# A nanobody interface with a BrnT family toxin

The target was a BrnT family toxin from Anaerolineae.

Target sequence: MKKQKALKFHWEAQKAARNEDKYGVTFEVASSVFQDWHAVYFDDEEHSQNEKREMVIGRASDRRILTCFFTRTNDAVHIIAARLATHREKKEYADANNSRVIYQIK

Starting nanobody, numbered sequentially along the chain: QVQLVESGGGSVQAGGSLRLSCAASGSIDIFLGMGWYRQAPGKQRELVAAIMYDGTANYADFVKGRFTISRDNAKNTVYLQMNSLKPEDTAVYYCKAKVLNFYSSSPAEQYWGQGTQVTVSS

A model of the two together, with the target as the first chain:
Amino acid sequence: MKKQKALKFHWEAQKAARNEDKYGVTFEVASSVFQDWHAVYFDDEEHSQNEKREMVIGRASDRRILTCFFTRTNDAVHIIAARLATHREKKEYADANNSRVIYQIK
Amino acid sequence: QVQLVESGGGSVQAGGSLRLSCAASGSIDIFLGMGWYRQAPGKQRELVAAIMYDGTANYADFVKGRFTISRDNAKNTVYLQMNSLKPEDTAVYYCKAKVLNFYSSSPAEQYWGQGTQVTVSS
């Protein structure tokens, strides 16, 4: 088939274990953020010294809004860290998706 | 660079059907998804439906089962089947794609089509 293969995810097992211990987020769950159409992507310029590091804010399969840090390779995403989105990040997620109308009504 | 071309718009009586197509061309390393938005005169552009890389589809509440989004990966084409059309569905419909290209310096790239008019007469 053409280029539309399943998106691949990679991570280092030790980093995944430390991340779950520290933040209560598995990288398996974090990868589900990439299935969220409403997810918002940013450069992580503060941490992009040796390789382009990026972040995504999105709704994970367990319904939490997460911030996931990653790098991209040829046809894969390498997950570095993931945690619950901050209040500000949740607002950025809502604003980028025109959720403000729903939010303001309630 | 990615280019999106919509087709399938037109005029139809209320209760009728239309099928929109959006063909993507260009270089895509990591495909995240494609979706449809609409914008009526004087209103904000709003999401109608989106389909992700894994085939998961999402719909706006106003769709209420009347529209179906689908994808033909072999042709890099996404379709929006619109049934039971209402006059309030009258709008310009825009296709949008989200990708992650390896050599891009930008965050996830978002591409828009030029739009196709849908007009539903009562």

Every structure and effect described here was computed, and none rests on a binding measurement.

## The CDR loops

Trial 1 combined I30F, G35S, K96Y and F102D, and was predicted to impair binding severely. Binder I30 had rested against target L7, K96 against target W37, and F102 along target R72, T73 and N74, while G35 only grazed W37. No reliable complex emerged, so the loss could not be traced to one substitution, and the starting design stayed.

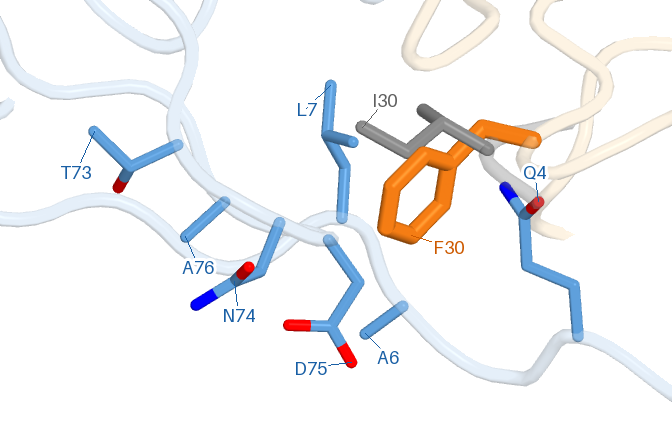
I30F near target L7 and N74, with the old side chain in gray, the new one in orange and target residues in blue. Here and below, any dashes link polar atoms that lie close in one sampled model; the text follows the consensus of the predictions, so the two can differ.

Trial 2, Y53H with A108V, left predicted affinity essentially unchanged and was not kept. The smaller histidine still met target L7 but lost tyrosine's contacts with target F34 and Q35. Valine, like alanine, lay against target Y41. New contacts from binder P107 to target E54 and F70 may have offset the losses.

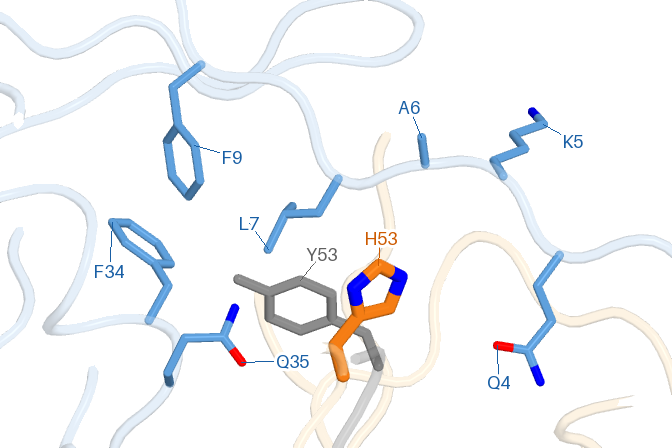
Y53H with target L7, F34 and Q35.

In trial 3, D54N and F102L were predicted to improve binding, giving a new best design so far. Asparagine kept aspartate's hydrogen bond to target Q35 while removing a negative charge, possibly helpful near target D36. Leucine retained only R72 of the target residues that phenylalanine had touched, and binder Y53 gained target F9. These contacts did not clearly explain the gain.

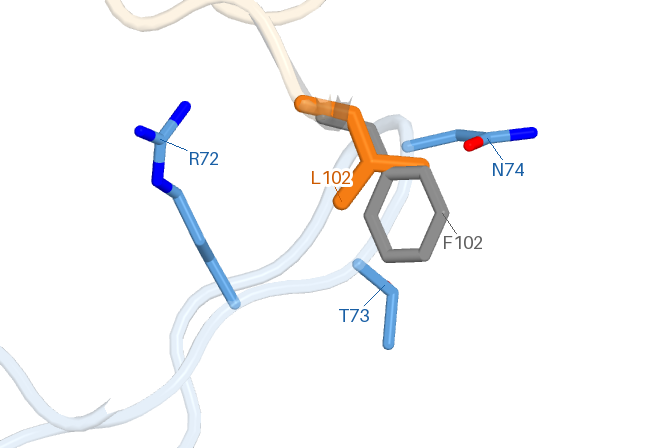
F102L beside target R72, T73 and N74.

Trial 4 introduced G33A, N58T, L100R and P107E, and predicted affinity decreased sharply. Binder G33 and N58 had only skimmed target W37, but L100 had lain against target Y41 and R72, and P107 against target Y41, F42 and D43. The new charges may have been repelled by R72 and D43, although the discarded variant gave no dependable structure to check.

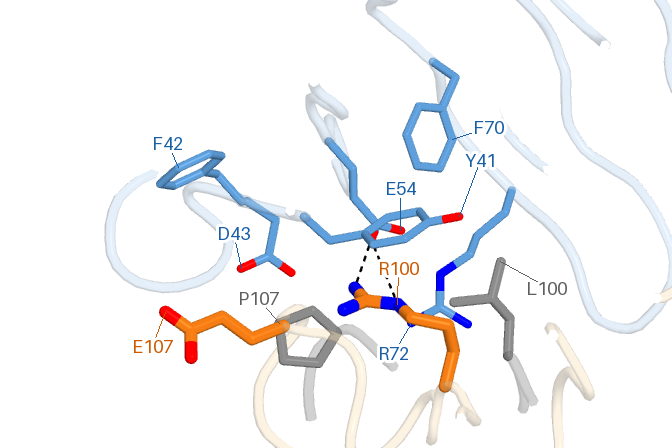
L100R and P107E among target Y41, F42, D43 and R72.

With A50G, M52F, N54K and L102N, trial 5 was a far poorer predicted binder and was dropped. Binder A50 and M52 had flanked target W37, N54 had hydrogen-bonded to target Q35, and L102 had met target R72. Reshaping the tryptophan's surroundings could have been costly, but the nanobody could not be placed with confidence.

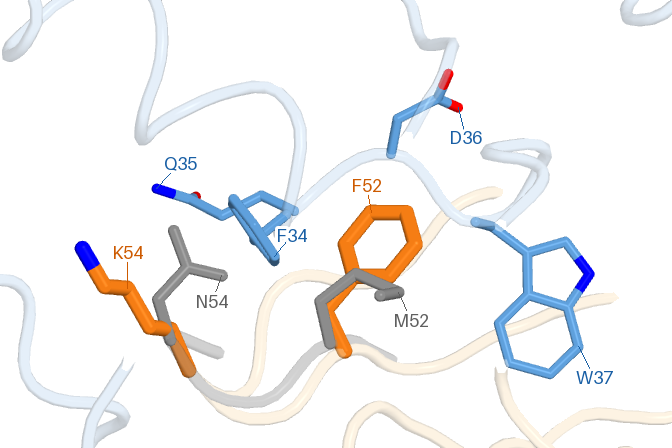
M52F and N54K facing target Q35, D36 and W37.

## CDR2 and CDR3 around target W37 and Y41

Trial 6 made T56D, N58M, Y59N and S104P, with no appreciable effect on predicted binding. Methionine made fuller contact with target W37 than asparagine had, while binder positions 56 and 59 stayed peripheral. Proline, which lacks a backbone NH, lost serine's backbone hydrogen bond to target K52, and the bond from binder N54 to target Q35 also disappeared. None was carried forward.

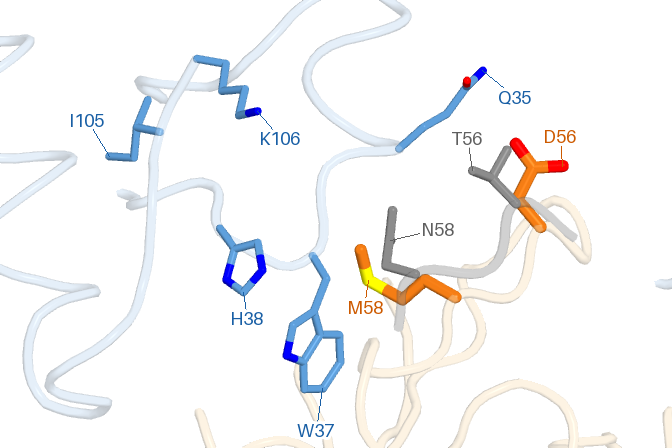
N58M and T56D near target Q35, W37 and H38.

The pair in trial 7, S105D and A108V, was expected to reduce affinity and was set aside. Aspartate formed a backbone hydrogen bond to target K52, which serine had only brushed, and valine stayed against target Y41. However, the nanobody shifted: binder Y53 left target F9 and F34, and binder L100 left Y41. Those lost hydrophobic contacts may have outweighed the new bond.

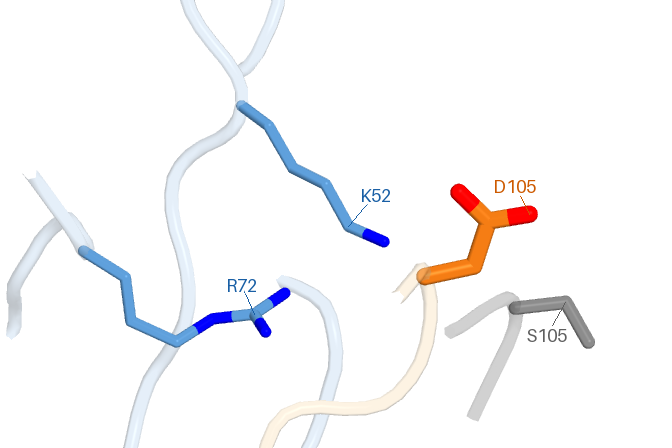
S105D with target K52 and R72.

Trial 8 paired N58F with P107A, and predicted affinity held roughly level, so neither was adopted. Phenylalanine settled against target W37, whereas alanine gave up most of proline's contact with target Y41, F42 and D43. A gain at one site may have balanced a loss at the other.

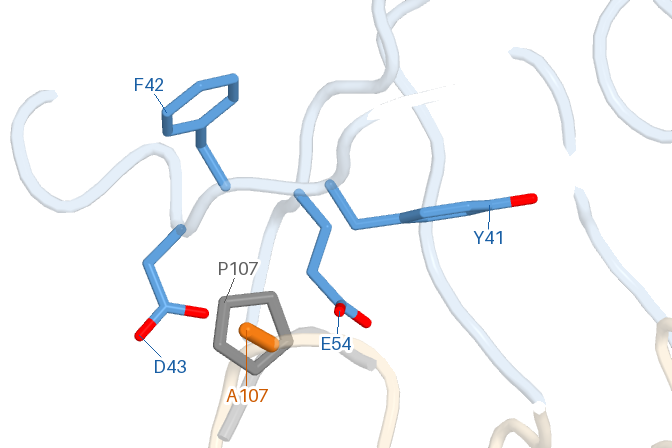
P107A opposite target Y41, F42, D43 and E54.

In trial 9, N54D and L100M were predicted to diminish binding and were not retained. Aspartate still bonded to target Q35, and methionine traded target Y41 for F34 and V77 while keeping R72. The nanobody shifted, and binder Y53 lost target F9. Restoring the charge removed in trial 3 was a plausible cost, but neither substitution was tested alone.

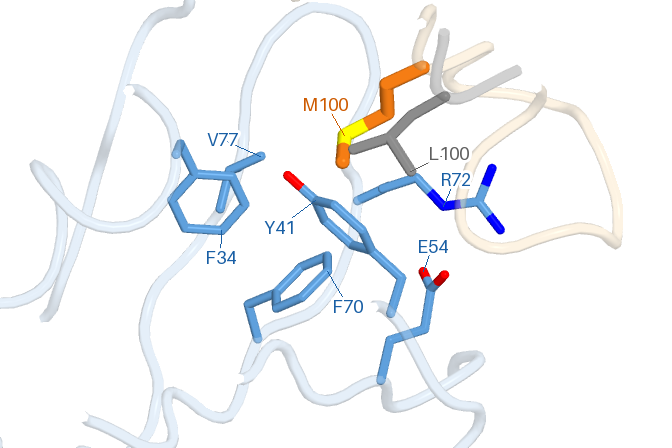
L100M among target F34, Y41, R72 and V77.

## CDR1, CDR3 and the edges of the site

Trial 10, D29L with Y59W, gave a poorer predicted binder and was discarded. Binder D29 had been in faint contact with target N74 and D75, and leucine found no stable partner. Neither aromatic residue at position 59 engaged the target steadily. Binder Y53 also lost target F9 and F34, so the effect may have been indirect.

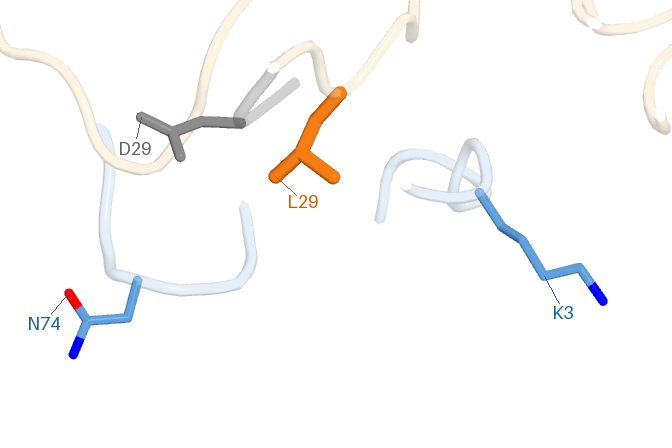
D29L near target K3 and N74.

Trial 11 brought together F31I, N58I, S105D and A108V, which were predicted to boost binding. Unlike the phenylalanine it replaced, I31 touched target Q4 and formed a backbone hydrogen bond to it. Binder I58 lay against target W37, D105 bonded through the backbone to target K52, and V108 stayed on target Y41. The nanobody shifted, pairing the backbones of binder D29 and target K5 and bringing binder I30 against target K5 and A6.

This became the best design so far. Because S105D and A108V had lowered predicted affinity in trial 7, the two isoleucines, singly or together, evidently made the difference in this combination.

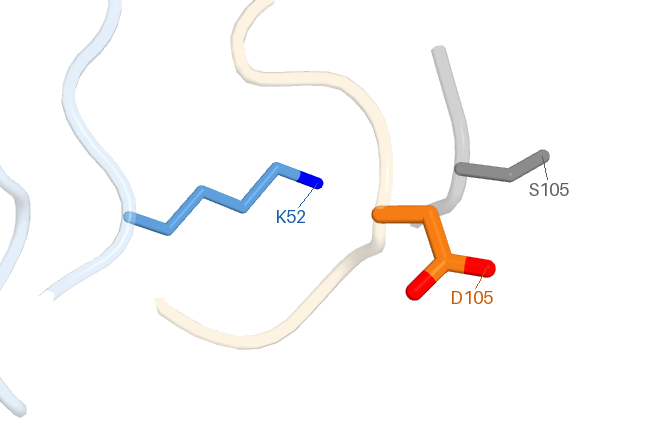
S105D beside target K52.

After L32V and P107Y in trial 12, predicted affinity decreased steeply, and both were rejected. The shorter valine largely lost leucine's contacts with target L7 and Y41. Proline had nestled among target Y41, E54, F70 and R72, but tyrosine reached only target D43, suggesting that it was too bulky. The backbone pairing of binder D29 with target K5 also broke.

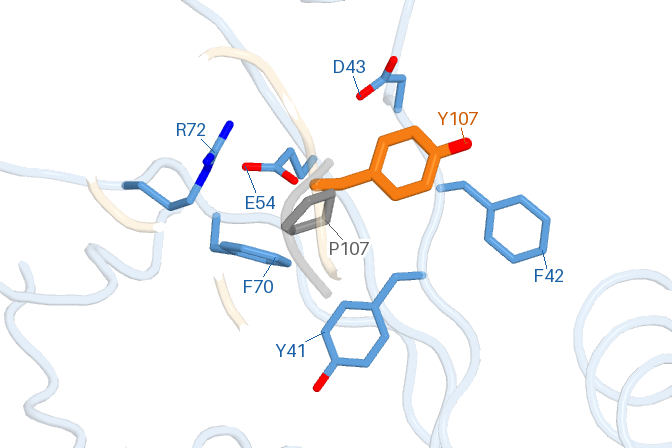
P107Y with target Y41, D43, E54, F70 and R72.

Trial 13 combined I30V, N54L, Y103V and S104L and was predicted to impair binding. Binder V30 kept target K5 and L7 but lost A6, while L54 preserved the backbone bond to target Q35. Binder V103 drew away from target N74, and L104 lost serine's backbone bond to target R72. Several small losses probably added up, and the set was dropped.

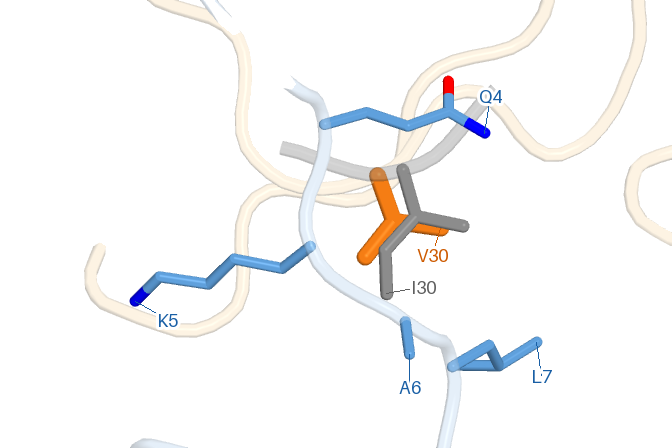
I30V along target Q4, K5, A6 and L7.

## CDR3 and the surrounding contacts

In trial 14, L100M and Y103G were expected to enhance affinity, and both entered the best design so far. Leucine had by then touched only target V77, whereas the longer, flexible methionine also reached target F34 and R72. Glycine gave up tyrosine's contact with target N74 but may have let the loop relax. Methionine had made the same contacts in trial 9, so any benefit from it apparently depended on the rest of the binder.

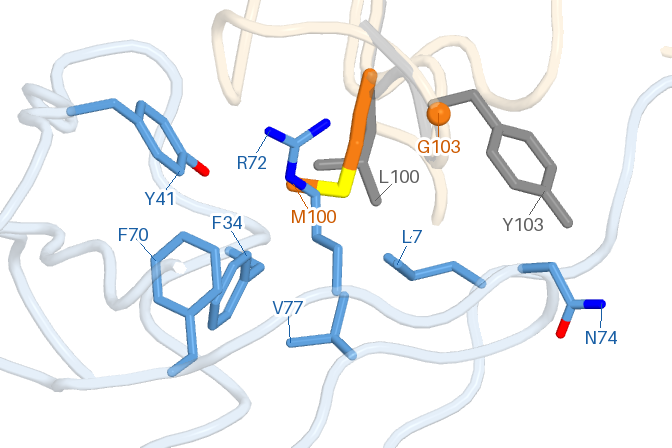
L100M and Y103G near target F34, R72, N74 and V77.

Trial 15 restored starting residues with I31F, N54D, M100L and V108A, yielding a much poorer predicted binder that was not kept. Binder F31 lost target Q4, and L100 exchanged target F34 and V77 for Y41, while D54 and A108 kept their partners. Binder D29 lost both its backbone bond and its salt bridge to target K5, suggesting that CDR1's hold on this segment mattered.

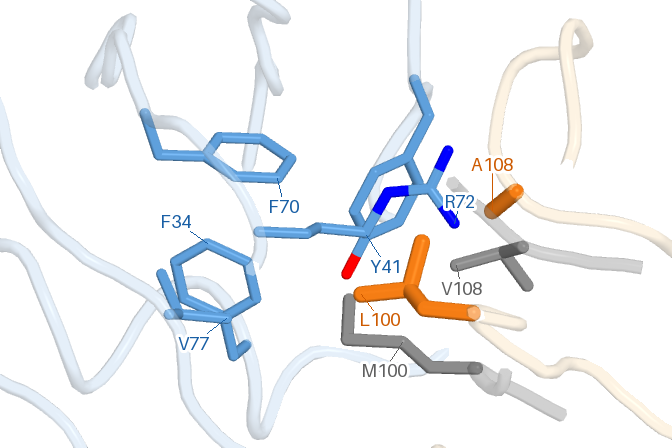
M100L and V108A with target F34, Y41, R72 and V77.

Predicted affinity decreased with Y59L and K96N in trial 16, so neither was adopted. Binder position 59 remained at the fringe of target I102, and asparagine still touched target W37, as lysine had. Farther away, binder L32 lost target L7, and Y53 lost its hydrogen bond to that residue's backbone. The local contacts did not explain these changes.

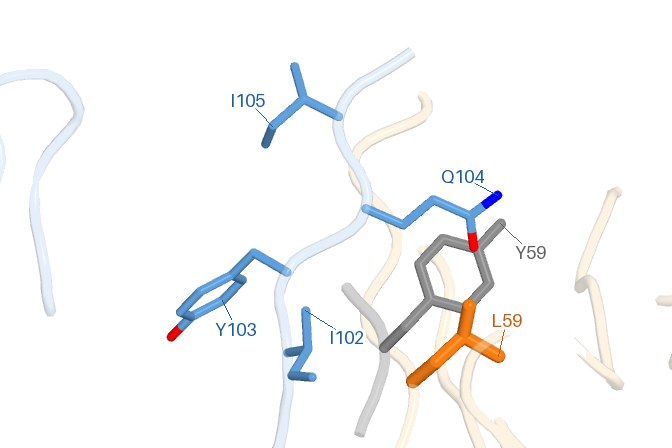
Y59L near target I102, Y103 and Q104.

Trial 17, with I30N, A50T, L102S and S106D, was predicted to diminish binding greatly and was discarded. Binder N30 lost most of isoleucine's contact with target K5 and L7, and S102 kept target N74 but lost R72 and D75. Binder T50 still met target W37, but D106 lacked serine's backbone bond to R72. Replacing hydrophobic side chains with polar ones probably loosened both CDR1 and CDR3.

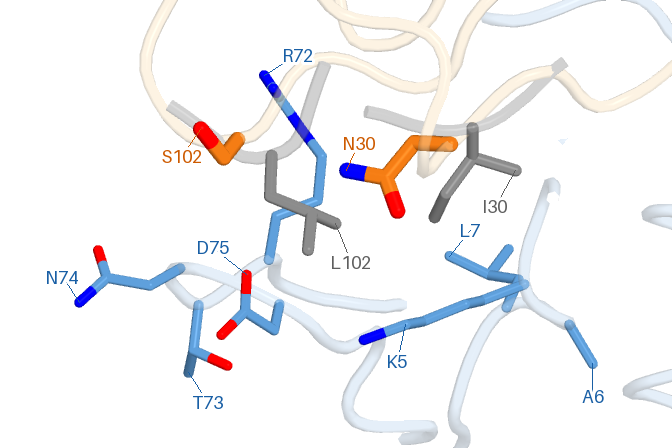
L102S and I30N with target K5, L7, R72 and N74.

## The interface as a whole

The best design overall came from trial 14 and was a far better predicted binder than the start, with a confidently modelled interface. It carried F31I, D54N, N58I, L100M, F102L, Y103G, S105D and A108V.

Final sequence: QVQLVESGGGSVQAGGSLRLSCAASGSIDIILGMGWYRQAPGKQRELVAAIMYNGTAIYADFVKGRFTISRDNAKNTVYLQMNSLKPEDTAVYYCKAKVMNLGSDSPVEQYWGQGTQVTVSS

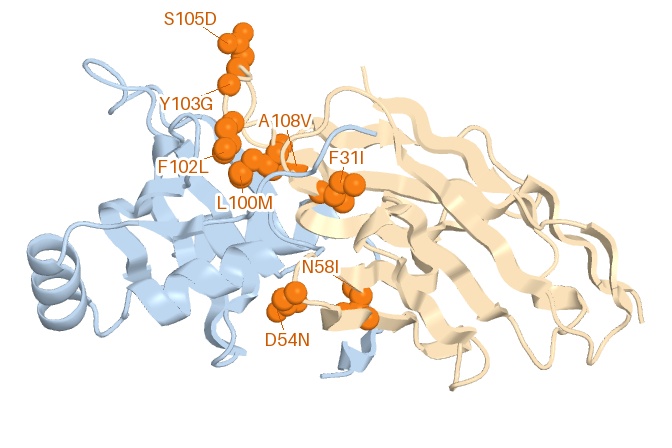
The final complex, with the target in pale blue, the binder in pale orange and side chains that differ from the start as orange spheres.

The predictions favored enclosing target W37 with binder Y37, L47, A50, M52, I58, K96 and K98, with Y37 and K98 supplying hydrogen bonds. Beside it, neutral binder N54 bonded to target Q35. Along target Q4 to L7, they favored aliphatic side chains at binder positions 30 to 32, supported by Y53, and an acidic D29 paired with target K5.

In CDR3, the favored arrangement put flexible, hydrophobic M100 against target F34 and V77, L102 against target R72, and compact P107 and V108 against target Y41. Binder N101, S104 and S106 made backbone hydrogen bonds to R72, and D105 made one to target K52.

With the caveat that substitutions were always tested in groups, the predictions argued against polar residues at binder positions 30 and 102, bulk or charge at 107, a shorter side chain at 32, and charge at 54 or 100.